Q: The target is the large ribosomal subunit protein bL33c from Magnoliopsida.

Target sequence: MPKGKNPRVTVILECTSCVRNGADKKKESPGISRYITQKNRHNTPGRLELKKFCPYCYKHTIHGEIKK

Starting nanobody, numbered sequentially along the chain: QVQLVESGGGSVQAGGSLRLSCVASGDTDGIIVKGWFRQAPGKEREGVAALPVGGDSIYYADSVKGRFTVSLDNAKNTVYLQMNSLKPEDTALYYCAAWALIDDYDYGGFIYAYWGQGTQVTVSA

Predicted structure:
């Protein structure tokens, strides 16, 4: 597809709670929750945020789009 | 690929017990967390219980603490949910879920979530 005609892009969603809490207290670094998904860049031109389950926080947290 | 198959659902009276099972098959070596979720009619899907595969940090939703117990049988690739003292508000479609860590040289580790098709639990007053 030519550039500009395919609005779907692959993005990485990172748990905002893991980033904030993962620097905290030296617990066994279980990792940071990151999901790969696609978004419609035409419909969502700004930063994507979704609530998704974080297997390190054991609850649904906001996952925000980060730089690839 | 991971496939998850739930079983053990059914109908019971309030105060009763059920044990759900979820068998995982496929490339299960990457799974780091297994768990149970549920969705009642008209409500959002919610987490019920989850545990790491090889650790002891077990999560339970506040509404099920003391009544539900999650456990693993790693030899059978099976996660169980023992549900005791069941209440009508526990009525829901119960889903097994597993999170796998995918290792990528360019981006590091990513989580991929697998879901079963669900097993119905109905608790009568």
């Amino acid at each position: 597809m030519p550039k500009g005609k395919n609005p779907r892009v692959t993005v990485i969603l990172e748990c905002t709670s893991c980033v904030r809490n993962g620097a905290d207290k030296k617990k066994e670094s279980p990792g940071i929750s990151r999901y790969i998904t696609q978004k419609n860049r035409h419909n969502t031109p700004g930063r994507l945020e979704l609530k998704k389950f974080c297997p390190y926080c054991y609850k649904h947290t906001i996952h925000g789009e980060i730089k690839k | 690929q991971v496939q998850l198959v739930e079983s053990g659902g059914g109908s019971v009276q309030a105060g009763g017990s059920l044990r759900l099972s979820c068998v995982a098959s496929g490339d299960t070596d990457g799974i780091i967390v297994k768990g149970w979720f549920r969705q009642a009619p008209g409500k959002e899907r919610e987490g019920v219980a989850a545990l790491p595969v090889g650790g002891d940090s077990i999560y339970y939703a506040d509404s099920v603490k003391g009544r539900f117990t999650v456990s693993l049988d790693n030899a059978k690739n099976t996660v169980y949910l023992q549900m005791n003292s069941l209440k009508p508000e526990d009525t829901a479609l119960y889903y097994c879920a597993a999170w796998a860590l995918i290792d990528d040289y360019d981006y590091g580790g990513f989580i991929y979530a697998y879901w079963g098709q669900g097993t119905q639990v109905t608790v009568s007053a």

A: All structures and outcomes here are computed, and none has experimental support.

Q: Rate the binder mutant Ser57Met + Trp99Tyr: is it predicted to help, hurt or be neutral?

A: Neutral, so the starting design remains the incumbent. In CDR3, Trp99 hydrogen-bonds to target Tyr35 and lies against Phe53 and Pro55, while tyrosine keeps only Phe53. In CDR2, Met57 rests on target Tyr58, which serine only grazes, and binder Tyr107 gains a backbone hydrogen bond to target Arg34. Gains and losses may cancel.

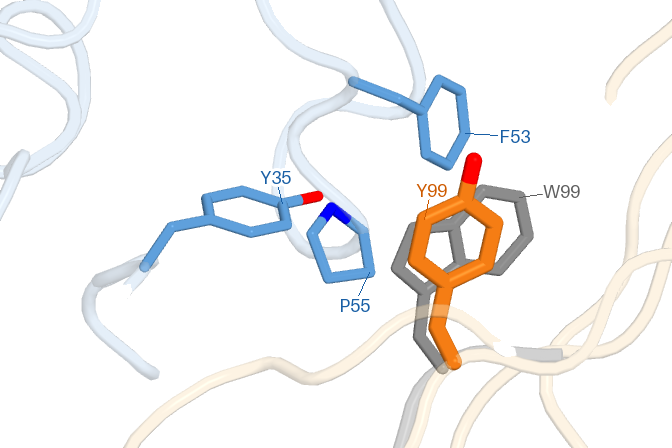
Trp99Tyr beside target Tyr35, Phe53 and Pro55, with the old side chain gray, the new one orange and target residues blue. In every panel, a dashed line is a polar contact in that particular model; the discussion ignores those that don't recur across predictions.

Q: Evaluate the effect of Ile32Ser + Tyr59Ser on predicted affinity.

A: Predicted affinity decreases. Ile32 in CDR1 contacts target Tyr56, and Tyr59 in CDR2 contacts target Tyr58. With serines, the binder has no reliable placement. Small polar groups probably cover those rings poorly, though either change could be responsible.

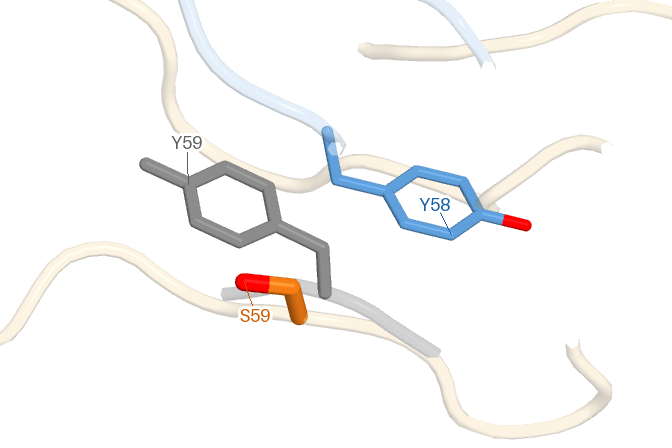
Tyr59Ser near target Tyr58, with the mutant laid onto the earlier design's pose.

Q: Say what Tyr107Trp does to the modelled interaction.

A: Nothing notable, and the incumbent stays. This CDR3 tyrosine touches target Ile12 and Lys68. Tryptophan keeps both, reaches Arg34 and Ile66, and makes a backbone hydrogen bond to Arg34. There seems to be room for a larger ring, but no reward.

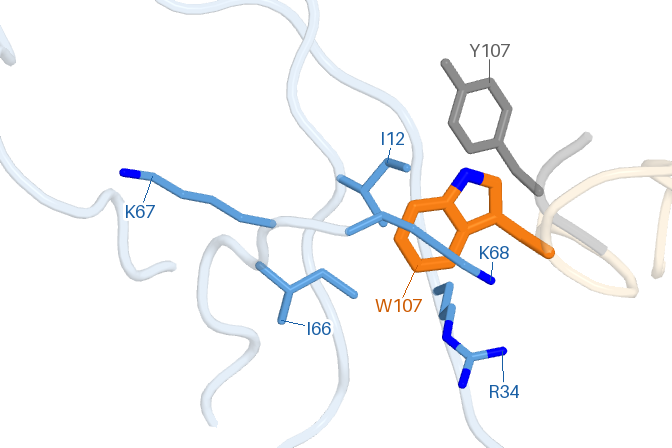
Tyr107Trp among target Ile12, Arg34, Ile66, Lys67 and Lys68.

Q: Tell me whether Ile111Ser is expected to gain or lose affinity.

A: It is expected to lose affinity. Ile111 in CDR3 nestles among target Ser33, Tyr35, Pro55 and Tyr56, while its backbone hydrogen-bonds to that of Arg34. The serine mutant's position on the target is uncertain, suggesting that this largely nonpolar site needs a hydrophobic side chain.

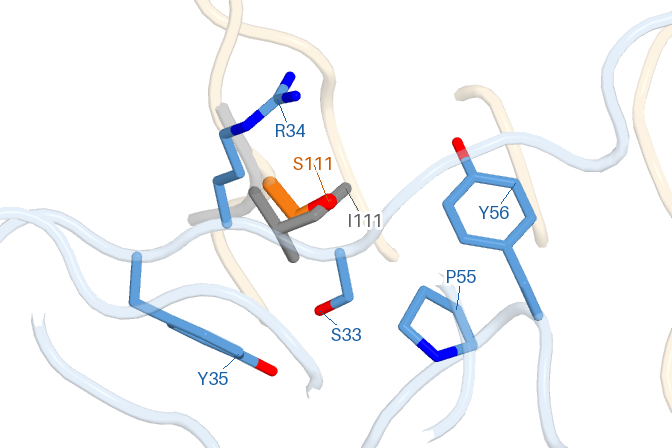
Ile111Ser with target Ser33, Arg34, Tyr35, Pro55 and Tyr56.

Q: Does Tyr59His + Gly109Tyr help, hurt or do neither in the predictions?

A: It helps, and becomes the incumbent. His59 preserves the contact with target Tyr58. In CDR3, Gly109 only brushes target Arg34, whereas tyrosine spreads across the loop of Glu28, Ser29 and Pro30. Binder Trp99 also settles against target Tyr35, while binder Tyr107 loses target Lys68. Covering the loop is a plausible benefit, but neither change is tested alone.

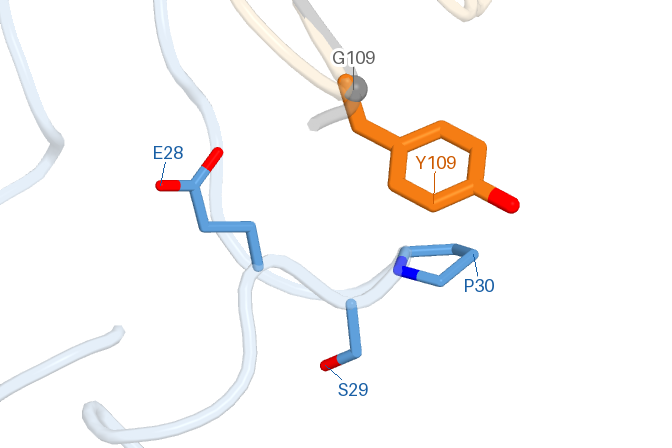
Gly109Tyr beside target Glu28, Ser29 and Pro30.

Q: How does Ile32Asn + Tyr109Phe affect computed affinity?

A: Computed affinity drops sharply, and no dependable arrangement emerges. In the incumbent, binder Ile32 meets target Pro55 and Tyr56, and Tyr109 covers the Glu28 to Pro30 loop. A polar amide probably suits the first patch poorly, but the loss of the hydroxyl at 109 could also matter.

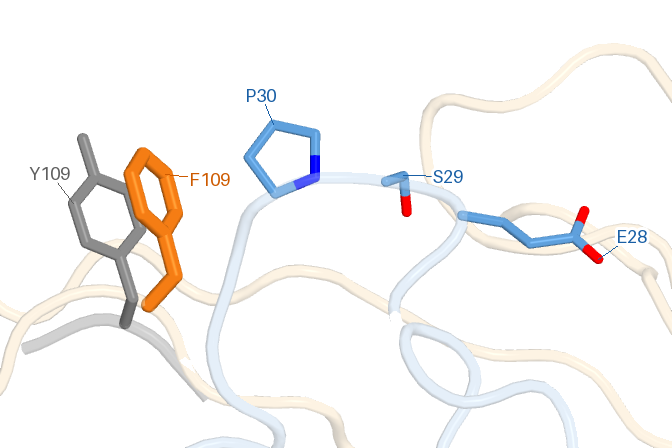
Tyr109Phe beside target Glu28, Ser29 and Pro30.

Q: What does Ile32Met + Tyr107Val do to the predicted interaction?

A: It loosens it greatly, leaving the binding mode unresolved. Binder Ile32 sits against target Pro55 and Tyr56, and Tyr107 spans target Thr10, Ile12 and Ile36. Both replacements are hydrophobic, so shape may matter: methionine is unbranched and flexible, and valine is much shorter than tyrosine. Their effects cannot be separated.

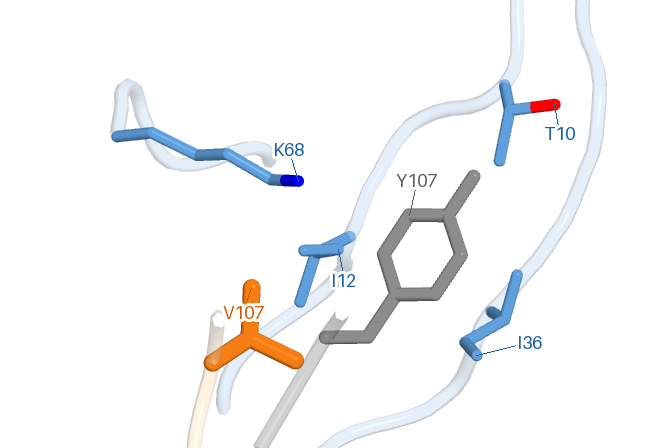
Tyr107Val with target Thr10, Ile12, Ile36 and Lys68.

Q: Is Phe110Tyr predicted to gain or lose affinity?

A: Neither; predicted affinity is about the same, and Phe110 stays. Both rings at this CDR3 position lie against target Arg34 and Ile36. The ring apparently does the work, with the hydroxyl merely tolerated.

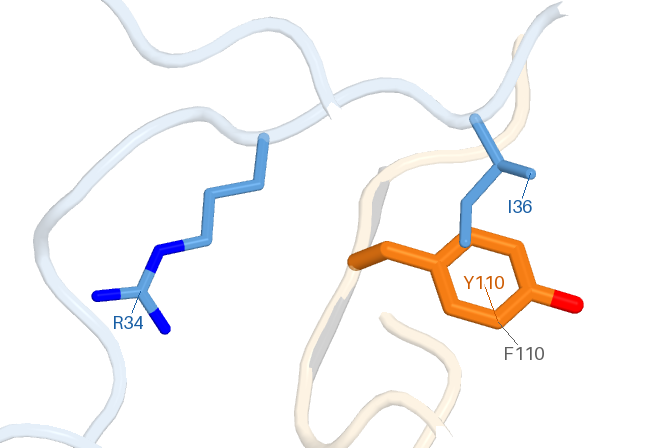
Phe110Tyr against target Arg34 and Ile36.

Q: Rate Pro52Leu: a predicted help, a hindrance or neutral?

A: A hindrance. Pro52 in CDR2 rests on target Tyr58, which leucine hardly reaches despite being larger. Binder Ala50 picks up target Tyr58 and Tyr107 regains target Lys68, but binder Ile32 loses target Pro55 and framework Phe37 loses target His60. Proline's rigid ring may hold a shape that positions its neighbors well.

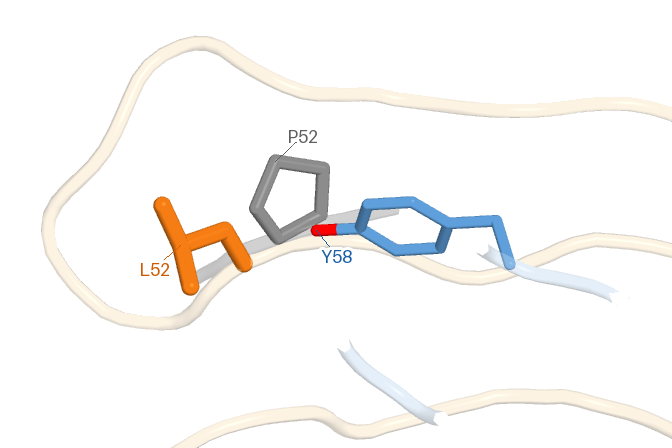
Pro52Leu beside target Tyr58.

Q: Evaluate the effect of Trp99Phe on modelled affinity.

A: Modelled affinity increases, making this the new incumbent. Phenylalanine keeps target Phe53 but gives up Pro55 and Tyr35, including the hydrogen bond. Binder Tyr109 also loses target Ser29. These losses do not explain the gain. As the earlier tyrosine mutant hints, the tryptophan's hydrogen bond appears dispensable.

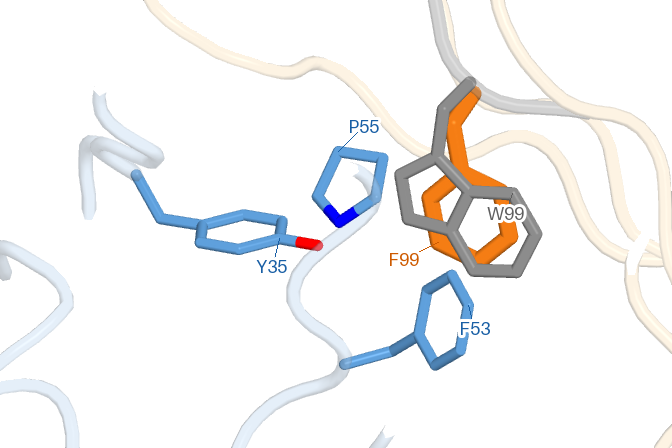
Trp99Phe with target Tyr35, Phe53 and Pro55.

Q: Say what Pro52Val + Gly108Asp is expected to do to the interaction.

A: It is expected to loosen it severely. Valine still touches target Tyr58, and neither residue at CDR3 position 108 contacts the target consistently. However, binder Tyr107 comes away from target Thr10 and Ile36. Replacing a rigid proline or a flexible glycine could reshape a loop, and either might be the cause.

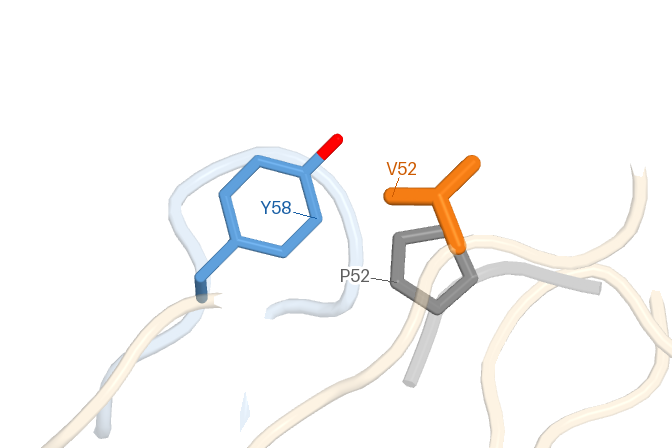
Pro52Val beside target Tyr58.

Q: Tell me whether Ile111Gln gains or loses predicted affinity.

A: It loses a great deal of predicted affinity. Glutamine retains the backbone pairing with target Arg34 and the contacts with Tyr35 and Pro55, and adds hydrogen bonds to Ser33, Tyr56 and the Arg34 backbone. Those bonds may fail to repay the cost of stripping water from an amide.

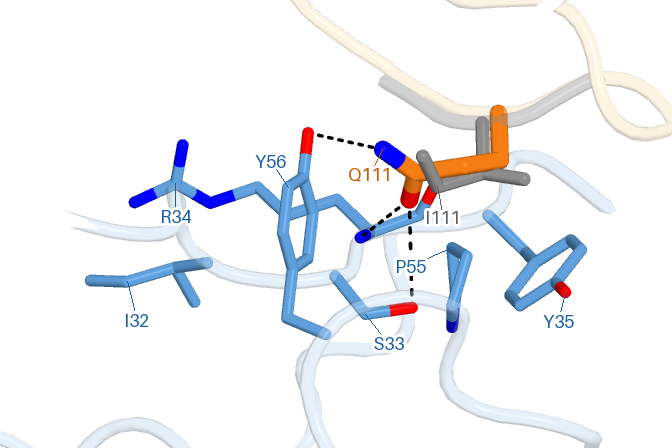
Ile111Gln among target Ile32, Ser33, Arg34, Tyr35, Pro55 and Tyr56.

Q: Do the predictions have Ile32Gly + Asp106Val helping, hurting or neutral?

A: Hurting, by a wide margin. Glycine gives up binder Ile32's contacts with target Pro55 and Tyr56. At CDR3 position 106, aspartate and valine both only skim target Lys68. The missing isoleucine is the likelier cause, although removing a negative charge near a lysine could contribute.

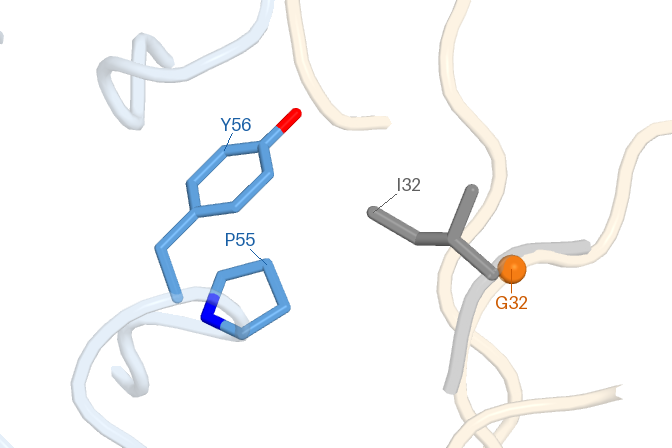
Ile32Gly near target Pro55 and Tyr56.

Q: What is the effect of Tyr109Trp on computed affinity?

A: No discernible effect is computed, so Tyr109 is kept. Tyrosine contacts target Glu28, whereas tryptophan contacts Pro30. This loop seems to accept either large ring.

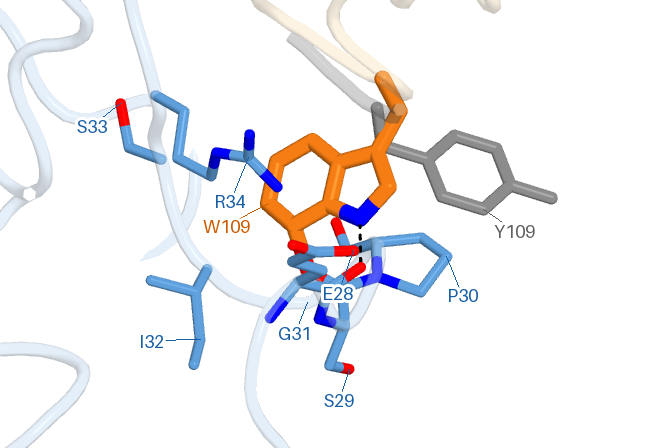
Tyr109Trp along the target stretch from Glu28 through Pro30 to Arg34.

Q: Say what Ile32Tyr does to the modelled interaction.

A: It loosens it markedly. Tyrosine touches target Pro55 and Tyr56 just as isoleucine does, so the contacts offer no explanation. This change comes alone, showing that binder position 32 is sensitive in its own right, perhaps because it needs isoleucine's compact, branched shape.

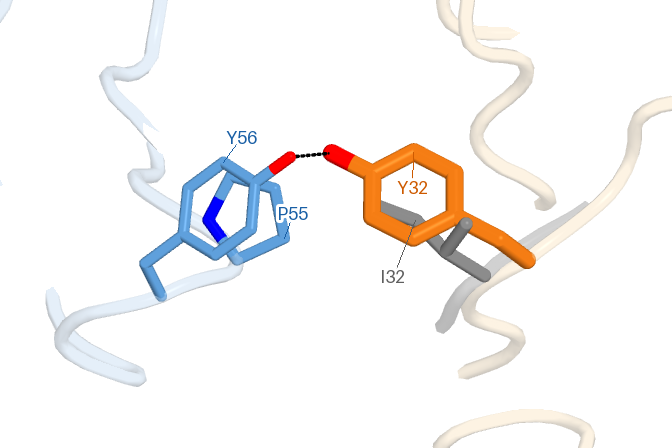
Ile32Tyr against target Pro55 and Tyr56.

Q: Should Ile111Leu gain or lose affinity, going by the predictions?

A: It is predicted to lose affinity. Leucine keeps target Tyr35, Pro55 and the backbone bond to Arg34, and adds Ser33. It matches isoleucine in size and is also hydrophobic, so branch position may matter. Branching next to the backbone favors the extended shape suited to strand pairing.

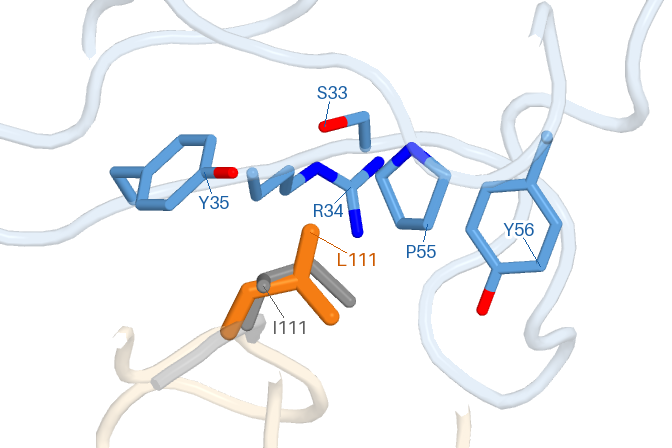
Ile111Leu with target Ser33, Arg34, Tyr35, Pro55 and Tyr56.

Q: Rate Ile111Thr: does the model say it helps, hurts or is neutral?

A: It hurts. Threonine branches where isoleucine does, keeps target Tyr35, Pro55 and the backbone bond to Arg34, and adds a hydrogen bond to Ser33. It is smaller and more polar, however, so the site seems to need nonpolar bulk as well as branching.

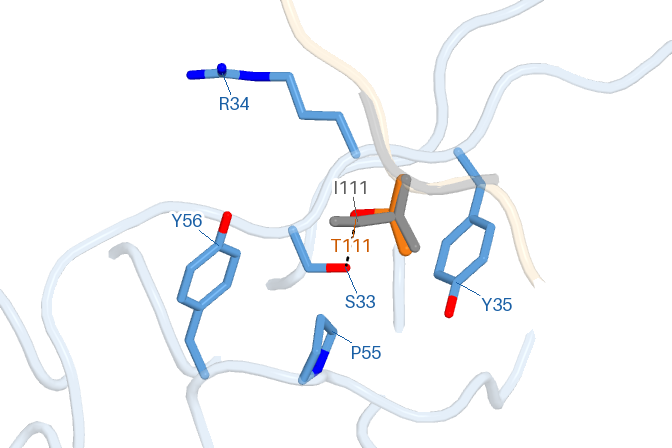
Ile111Thr with target Ser33, Arg34, Tyr35, Pro55 and Tyr56.

Q: Evaluate the effect of Phe99Asn + Tyr107Ser on predicted affinity.

A: Predicted affinity falls steeply, and the binder cannot be placed with confidence. Phe99 meets target Phe53, and Tyr107 covers target Thr10, Ile12, Ile36 and Lys68. Small polar residues probably cannot replace that aromatic surface, though the share of each change is unknown.

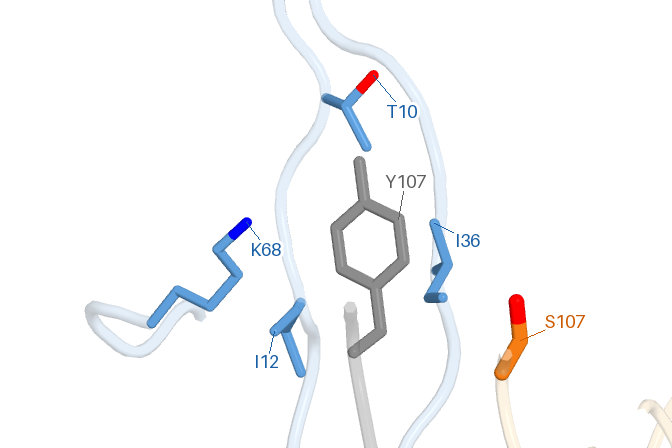
Tyr107Ser near target Thr10, Ile12, Ile36 and Lys68, with the mutant laid onto the earlier design's pose.

Q: Which design is best overall?

A: The one carrying Tyr59His + Trp99Phe + Gly109Tyr. It is predicted to be far better than the start, with moderate confidence in its interface.

Final sequence: QVQLVESGGGSVQAGGSLRLSCVASGDTDGIIVKGWFRQAPGKEREGVAALPVGGDSIHYADSVKGRFTVSLDNAKNTVYLQMNSLKPEDTALYYCAAFALIDDYDYGYFIYAYWGQGTQVTVSA

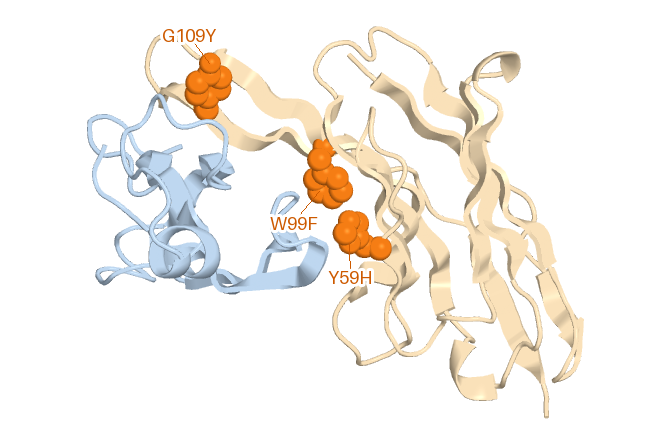
The whole final complex, with the target pale blue, the binder pale orange and side chains that differ from the start as orange spheres.

Q: What does this target want from a binder?

A: The predictions favor mostly nonpolar coverage of target Tyr35, Phe53, Pro55 and Tyr56. Binder Ile111 meets Tyr35 and Pro55 while pairing with the Arg34 backbone, and binder Ile32 meets Pro55 and Tyr56. No mutant replacing either isoleucine matches its incumbent.

They also favor aromatic rings in CDR3: phenylalanine over tryptophan at 99 against target Phe53, tyrosine or tryptophan at 107 over target Ile12, either of those at 109 on the Glu28 to Pro30 loop, and phenylalanine or tyrosine at 110 against target Arg34 and Ile36.

Around target Tyr58, they favor keeping binder Pro52 and accept His59. In the framework, Phe37 contacts target Phe53 and His60, and Glu44 forms a salt bridge with target Lys51, though neither is varied.

The predictions argue against trading isoleucine at 111 for hydrogen bonds, putting tyrosine at 32 or replacing Pro52. Less certainly, since those changes come in pairs, they disfavor small side chains at 32, 59, 99 and 107. Extra contacts alone do not make a design better in these models.